# A nanobody against a bacterial SnoaL-like protein

The target, a bacterial SnoaL-like domain-containing protein: MTATSEWLDGYLTAWRTKDADDIRAIFTDDAEYLFHPYDAEPLRGIDAIIASWQEPEPAEPVVDFEVLIEDDRLGIVRGRTEYPGHATYLNLWEVHLAGDGRARRFVEWYMTVPDDDDAAVAAGATGGDVTS

The starting nanobody: QVQLVEYGGGSVQAGGYLRLSCVASGSISSFNAMGWYRQAPGKERELVASIFSDGKTYYADSVKGRFTISRDNAKNTVYLQMNSLKPEDTAVYYCAAAKGSPLNYDYWGQGTQVTVSS

The predicted pose of the binder on its target:
């Protein structure tokens, strides 16, 4: 397990449980959580992050995430978040790790699935082969 | 510090209609999703309708076909058109908004009362 892959496992656990201690395990006390690059209004600090994560989601998400590339300070995570009947997002996350393995800065890049690509994205969501 | 304020609540007879507005103090284009929740006395808050940044919409089964959500980015406003109202639609209606792609509804209005009498 790499530092970013351990962090990702912790993220997915905290996302499922919404438990404050699980969230504290993956973000530093002074962490910044940016909802998009150059976000002028990020969540600042662990208390704000916990409060946000404990707000309701529209549905139980179906997710598929993997570490794309990393070094000892930065991980890039690629994935897909599906809210069945609501929305599907393609994600690219910047995970800026502190020395203890918690994220001190987290930046979401995301996009909605273009209508013409819905079938291809759905085929890849369960780990199936991507065909052209 | 975006704030959400609901307008348009009130009392109406069954079969009637109301249009709710949710006005944001800043640009709503930064929100990935906006929606309406409702809470009737003694019940949990439930999601009624959502509109997403790509224009797609969601409706709870209990309101599908009767309610329509829409947005006007120029006015920083989200609307809920409620037709064919039933007494079961009586509740406080809350506007909510989410940023990001884990959709957590972090922003809430104060709520507006809708009362539907038979």
């Amino acid at each position: 397990m790499t530092a970013t892959s351990e962090w990702l496992d912790g993220y997915l656990t905290a996302w499922r449980t919404k438990d404050a201690d699980d969230i504290r395990a993956i973000f530093t006390d002074d962490a910044e959580y940016l909802f998009h690059p150059y976000d002028a209004e990020p969540l600042r600090g662990i208390d704000a992050i916990i409060a946000s994560w404990q707000e309701p989601e529209p549905a139980e998400p179906v997710v598929d995430f993997e570490v794309l590339i990393e070094d000892d300070r930065l991980g890039i995570v690629r994935g897909r978040t599906e809210y069945p009947g609501h929305a599907t997002y393609l994600n690219l996350w910047e995970v800026h790790l502190a020395g203890d393995g918690r994220a001190r800065r987290f930046v979401e890049w995301y996009m909605t699935v273009p209508d013409d690509d819905d079938a291809a994205v759905a085929a890849g969501a369960t780990g199936g082969d991507v065909t052209s | 510090q975006v704030q959400l304020v609901e307008y348009g609540g009130g009392s109406v007879q069954a079969g009637g209609y109301l249009r709710l507005s949710c006005v944001a103090s800043g640009s709503i284009s930064s929100f990935n999703a906006m929606g309406w929740y409702r809470q009737a006395p003694g019940k949990e808050r439930e999601l009624v309708a959502s509109i997403f940044s790509d224009g797609k919409t969601y409706y709870a089964d209990s309101v599908k076909g009767r309610f329509t959500i829409s947005r006007d980015n120029a006015k920083n406003t989200v609307y809920l058109q409620m037709n064919s109202l039933k007494p079961e639609d009586t509740a406080v209606y809350y506007c909510a908004a989410a940023k990001g792609s884990p959709l957590n509804y972090d922003y809430w209005g104060q709520g507006t009362q809708v009362t539907v009498s038979s």

The site combines the target's strand residues Y83, H86, Y89, N91, E108 and Y110 with helical W15 and S52 and a loop running from E55 to P58. The binder's CDR3 makes most of the contacts, flanked by CDR1, CDR2 and some framework. Numbering is sequential along each chain, not by an antibody scheme. Every structure here is a computed model, and every binding outcome is a prediction drawn from those models.

## The H86 edge and the CDR3 contacts

Against the target, the variant with Y to G at position 58 is predicted to perform worse than the starting design. This CDR2 tyrosine rests against the target's H86. Glycine has no side chain to offer, and the model finds no reliable binding pose.

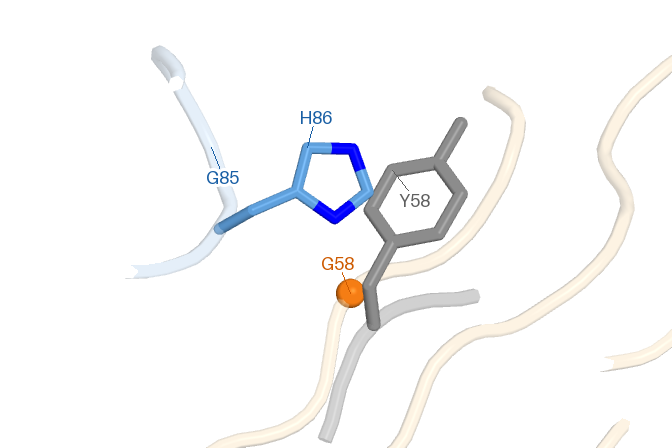
Y to G at binder position 58 near target G85 and H86, with the old side chain gray, the new one orange and target residues blue. Each close-up shows one of several predicted models, with close polar atoms joined by dashes; the text follows the consensus of the predictions, so the two can differ.

After S to E at position 101, the predicted affinity is far lower. This CDR3 serine sits against the target's Y89 and Y110, hydrogen bonds to N91, and reaches E108 through its backbone. The mutant cannot be placed reliably; a larger, negative side chain beside E108 plausibly brings both crowding and repulsion.

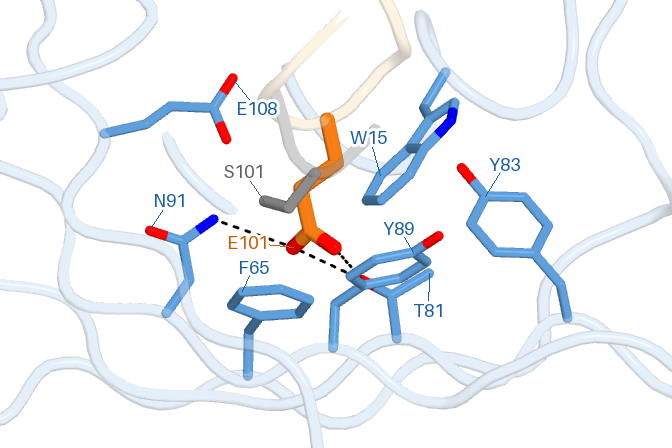
S to E at binder position 101, with target Y89, N91 and E108.

If we introduce D to Q at position 106, we see much tighter predicted binding. Glutamine keeps this CDR3 position's packing and hydrogen bond with the target's S52 and also reaches F35, while the binder's K99 switches its salt bridge from target D39 to E41. Removing a negative charge near an acidic surface may help. This becomes the working design.

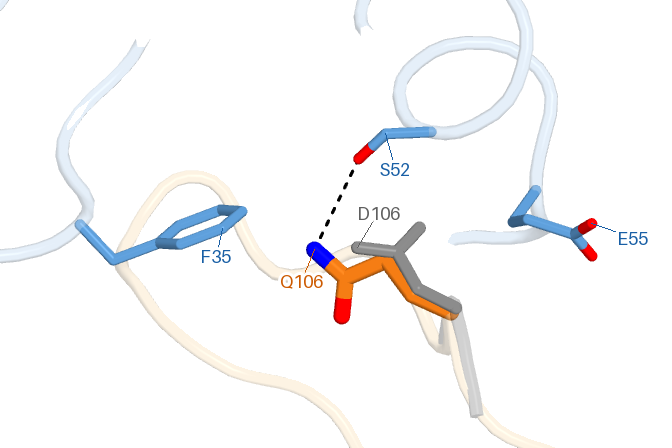
D to Q at binder position 106, with target F35, S52 and E55.

## The flanking loops and the CDR3 tip

N to Y at position 32, together with K to R at position 56, is likely very detrimental to binding. In CDR1, asparagine hydrogen bonds to the target's Y89 and lies against Y89 and Y110; tyrosine keeps only Y110. In CDR2, lysine grazes target D115, and arginine merely brushes the region around H86. The K99 salt bridge also goes. I suspect the bulky tyrosine, but the pair cannot be separated.

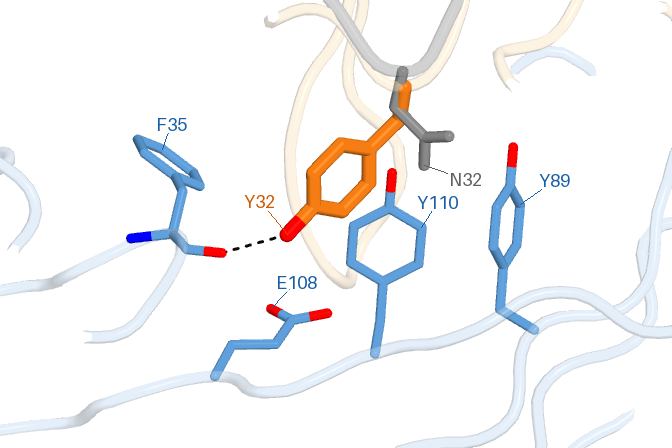
N to Y at binder position 32, with target Y89 and Y110.

If the binder takes on P to Y at position 102, its engagement will likely be impaired. Tyrosine retains proline's contact with the target's W15, touches E108 and hydrogen bonds to Y33. Further along CDR3, however, N104 and Y105 lose hydrogen bonds to the target's backbone. Proline may hold the loop in a shape that suits those neighbours.

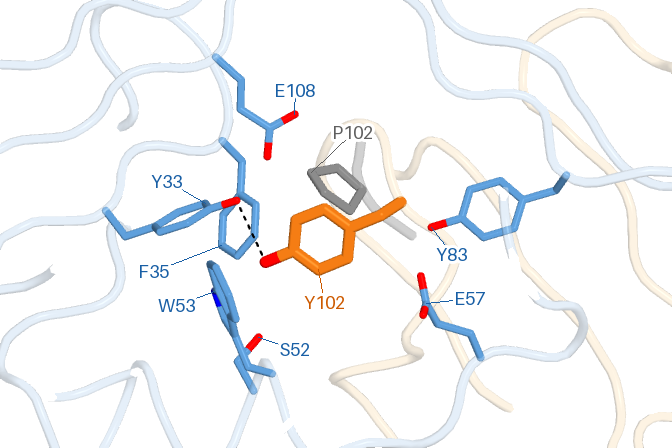
P to Y at binder position 102, with target Y33, W53 and E108.

Were the binder to take on Y to T at position 58, the predicted result would be weaker binding. Threonine still touches the target's H86 and adds a hydrogen bond to it, though binder D54 leaves target T112. Taken with the glycine design, this suggests that a broad ring serves better here than a small side chain.

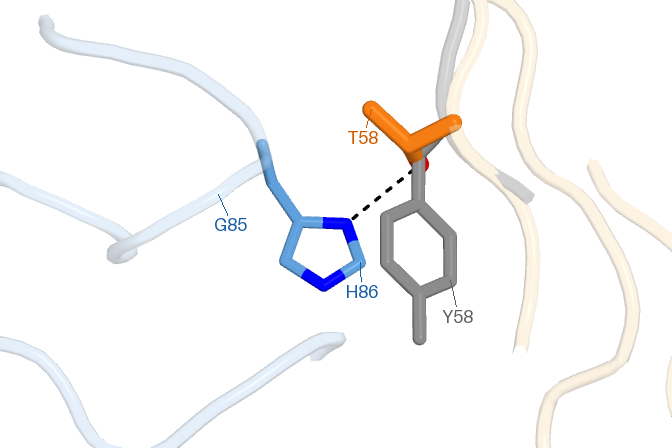
Y to T at binder position 58, with target G85 and H86.

The variant with D to H at position 54 is predicted to perform on par with the working design. Both side chains lean on the target's T112, so this CDR2 contact seems not to need a negative charge. Aspartate stays.

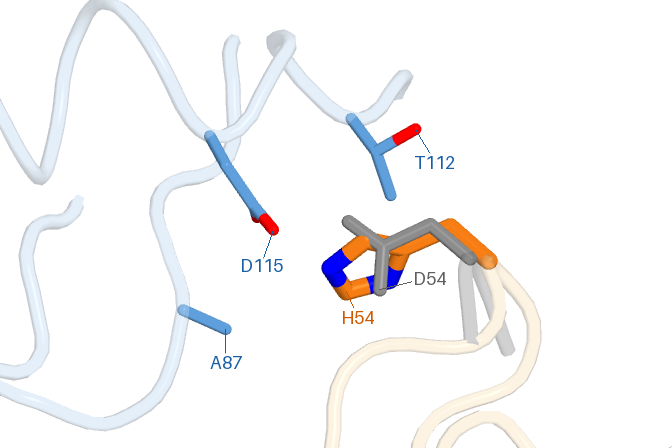
D to H at binder position 54, with target A87, T112 and D115.

## Around the target's P56, Y89 and S52

After Y to T at position 105, the computed affinity is far lower. The backbone hydrogen bond to the target's P56 survives, and threonine adds a side-chain bond to the same residue's backbone, but the ring's packing on P58 is gone. Binder K99 also swings back from target E41 to D39. Aromatic rings stack well on proline, and a small polar group is probably a poor substitute.

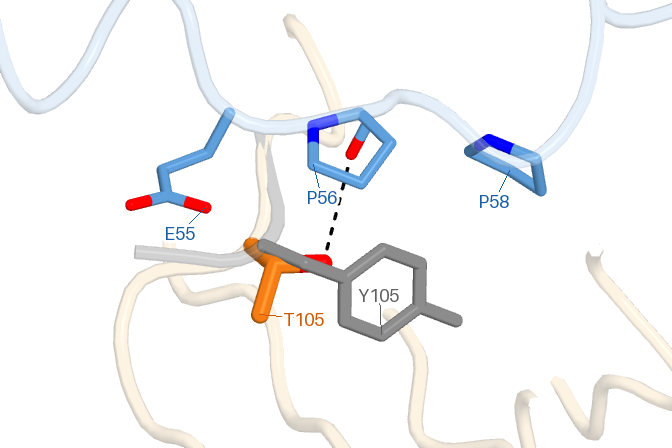
Y to T at binder position 105, with target E55, P56 and P58.

With N to S at position 32, we should see steady binding. Serine still lies against the target's Y89 and Y110, and bonds to Y89 through its backbone. Binder S101 loses its hydrogen bonds to target N91 at no apparent net cost, perhaps offset by a new bond from binder S53 to Y89. The working design keeps asparagine.

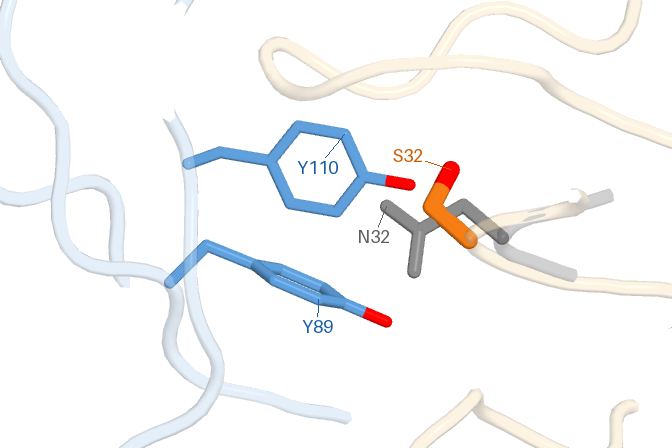
N to S at binder position 32, with target Y89 and Y110.

Q to H at position 106 is likely detrimental relative to the working design. Histidine touches the target's S52 but gives up glutamine's hydrogen bond there and its contact with F35. Since aspartate also does worse, a flexible, neutral amide appears to fit best.

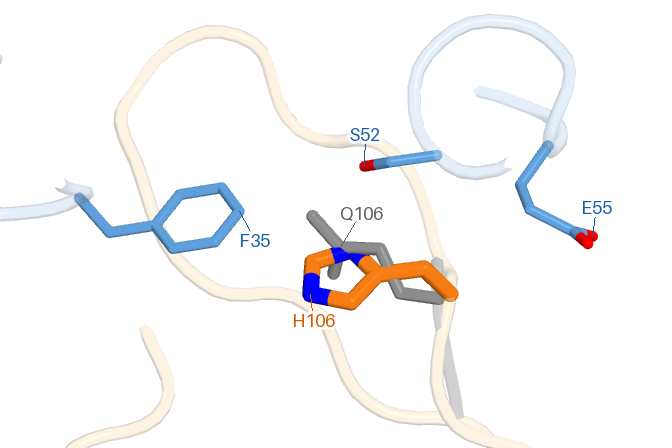
Q to H at binder position 106, with target F35, S52 and E55.

If the binder takes on N to Y at position 32 and Y to F at position 58, its engagement will likely be severely impaired. These positions normally meet the target's Y89 and Y110, and H86, respectively, but now no dependable pose emerges. Both designs carrying Y32 fare badly, which casts suspicion on it without isolating it.

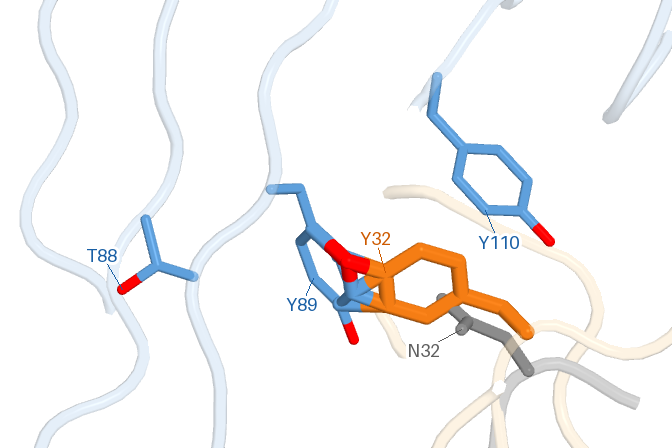
N to Y at binder position 32, with target T88, Y89 and Y110.

## The CDR3 core and neighbouring CDR2

Were the binder to take on L to F at position 103 and N to T at position 104, we would expect a large loss of binding. Leucine nestles among the target's P58, Y83 and Y89, while asparagine hydrogen bonds to the backbone of W53 and E55. The mutant's placement is too uncertain to interpret. An oversized ring or a lost amide could each be responsible.

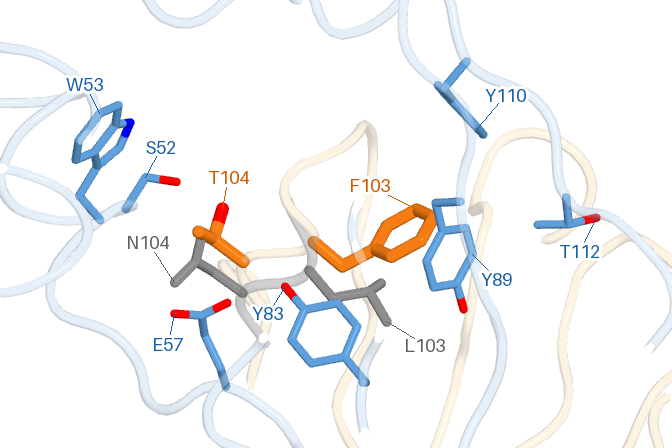
L to F at binder position 103 and N to T at 104, with target W53, Y83 and Y89.

The variant with S to Y at position 101 is predicted to perform far worse than the working design. Tyrosine spreads out to the target's W15 and T81 and hydrogen bonds to T81, but forfeits serine's bonds to N91 and E108. Binder N32, D54 and K99 lose contacts too. As with glutamate, the side chain is probably too big, and accommodating it shifts the rest of the interface.

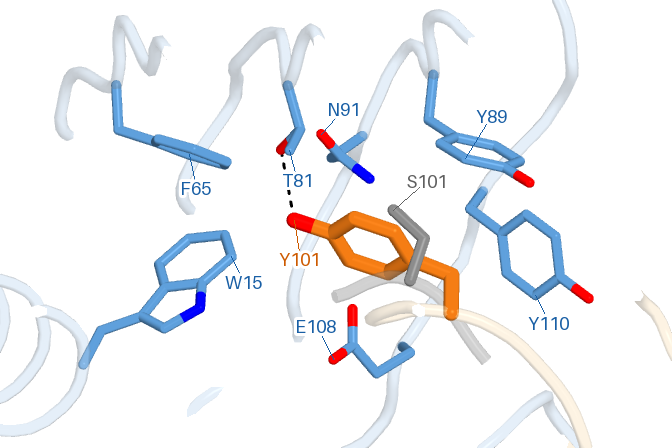
S to Y at binder position 101, with target W15, T81, N91 and E108.

After L to I at position 103 and Y to W at position 105, the predicted affinity is higher. Isoleucine preserves leucine's contacts, including the backbone hydrogen bond to the target's Y83. Tryptophan keeps the backbone bond to P56 and extends the packing from P58 onto P56 and E57. That wider coverage is a plausible cause, though neither mutation is tested alone. Both enter the working design.

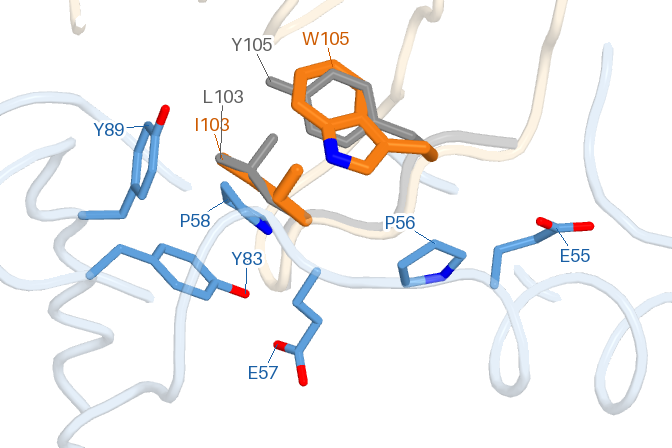
L to I at binder position 103 and Y to W at 105, with target P56, E57, P58 and Y83.

If we introduce F to Y at position 52, the models show tighter binding. This CDR2 ring still rests on the target's H86 and A87, and now hydrogen bonds to H86. The added hydroxyl seems to supply a polar contact without sacrificing packing. The mutation is carried forward.

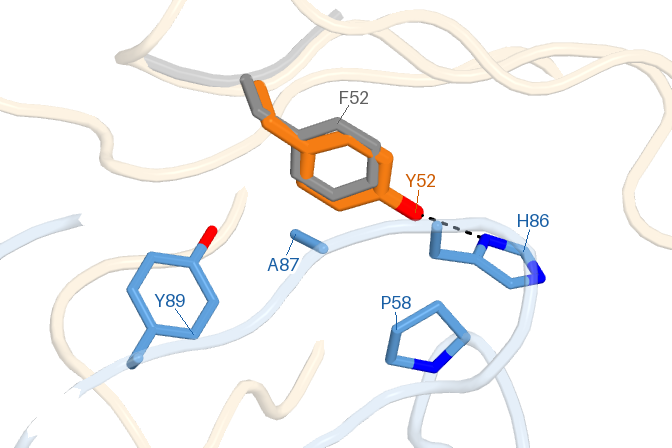
F to Y at binder position 52, with target H86 and A87.

G to A at position 100, combined with I to V at position 103, is likely strongly detrimental to binding. Alanine presses on the target's F35 and Y110, which glycine only skims, and valine keeps isoleucine's partners. Binder S101 loses its backbone bonds to target N91 and E108, and K99 trades E41 for D39. The new methyl may displace the loop, or valine may underfill its pocket.

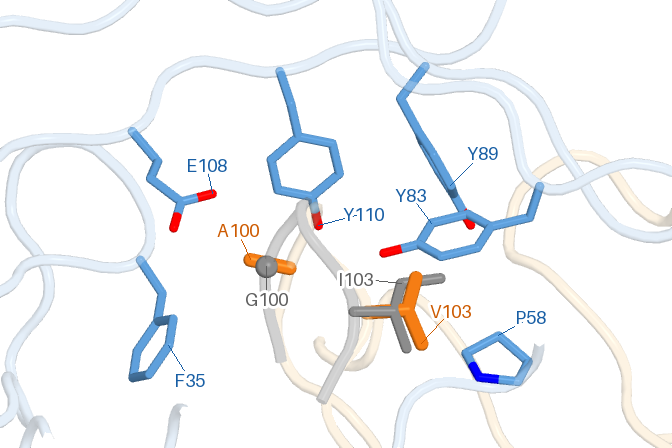
G to A at binder position 100 and I to V at 103, with target F35, Y83, Y89 and Y110.

## What the target wants

The best design carries Y52, I103, W105 and Q106. It is predicted to bind far better than the start, with a confidently modelled interface.

Its sequence: QVQLVEYGGGSVQAGGYLRLSCVASGSISSFNAMGWYRQAPGKERELVASIYSDGKTYYADSVKGRFTISRDNAKNTVYLQMNSLKPEDTAVYYCAAAKGSPINWQYWGQGTQVTVSS

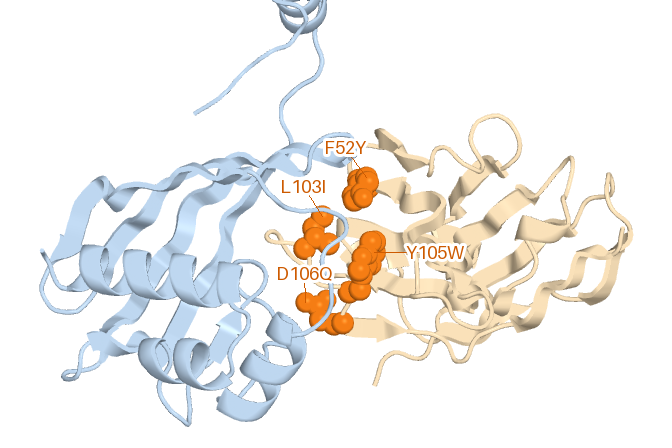
The whole final complex, with the target pale blue, the binder pale orange and side chains that differ from the start as orange spheres.

The predictions favor a CDR3 that is compact at its tip: serine at 101, proline at 102 and, less certainly, glycine at 100. They favor leucine or isoleucine at 103 among the target's P58, Y83 and Y89, a large aromatic at 105 over its P56 to P58 loop, and glutamine at 106 beside its S52. The stronger designs also pair binder K99 with target E41.

In CDR2, the models prefer tyrosines at 52 and 58 against the target's H86, while 54 accepts aspartate or histidine. In CDR1, a small polar residue suits 32. They argue against bulk at 101, 102 and probably 32, acidic side chains at 101 and 106, and small replacements for the rings at 58 and 105. Extra local contacts do not appear to pay when they unsettle the rest of CDR3.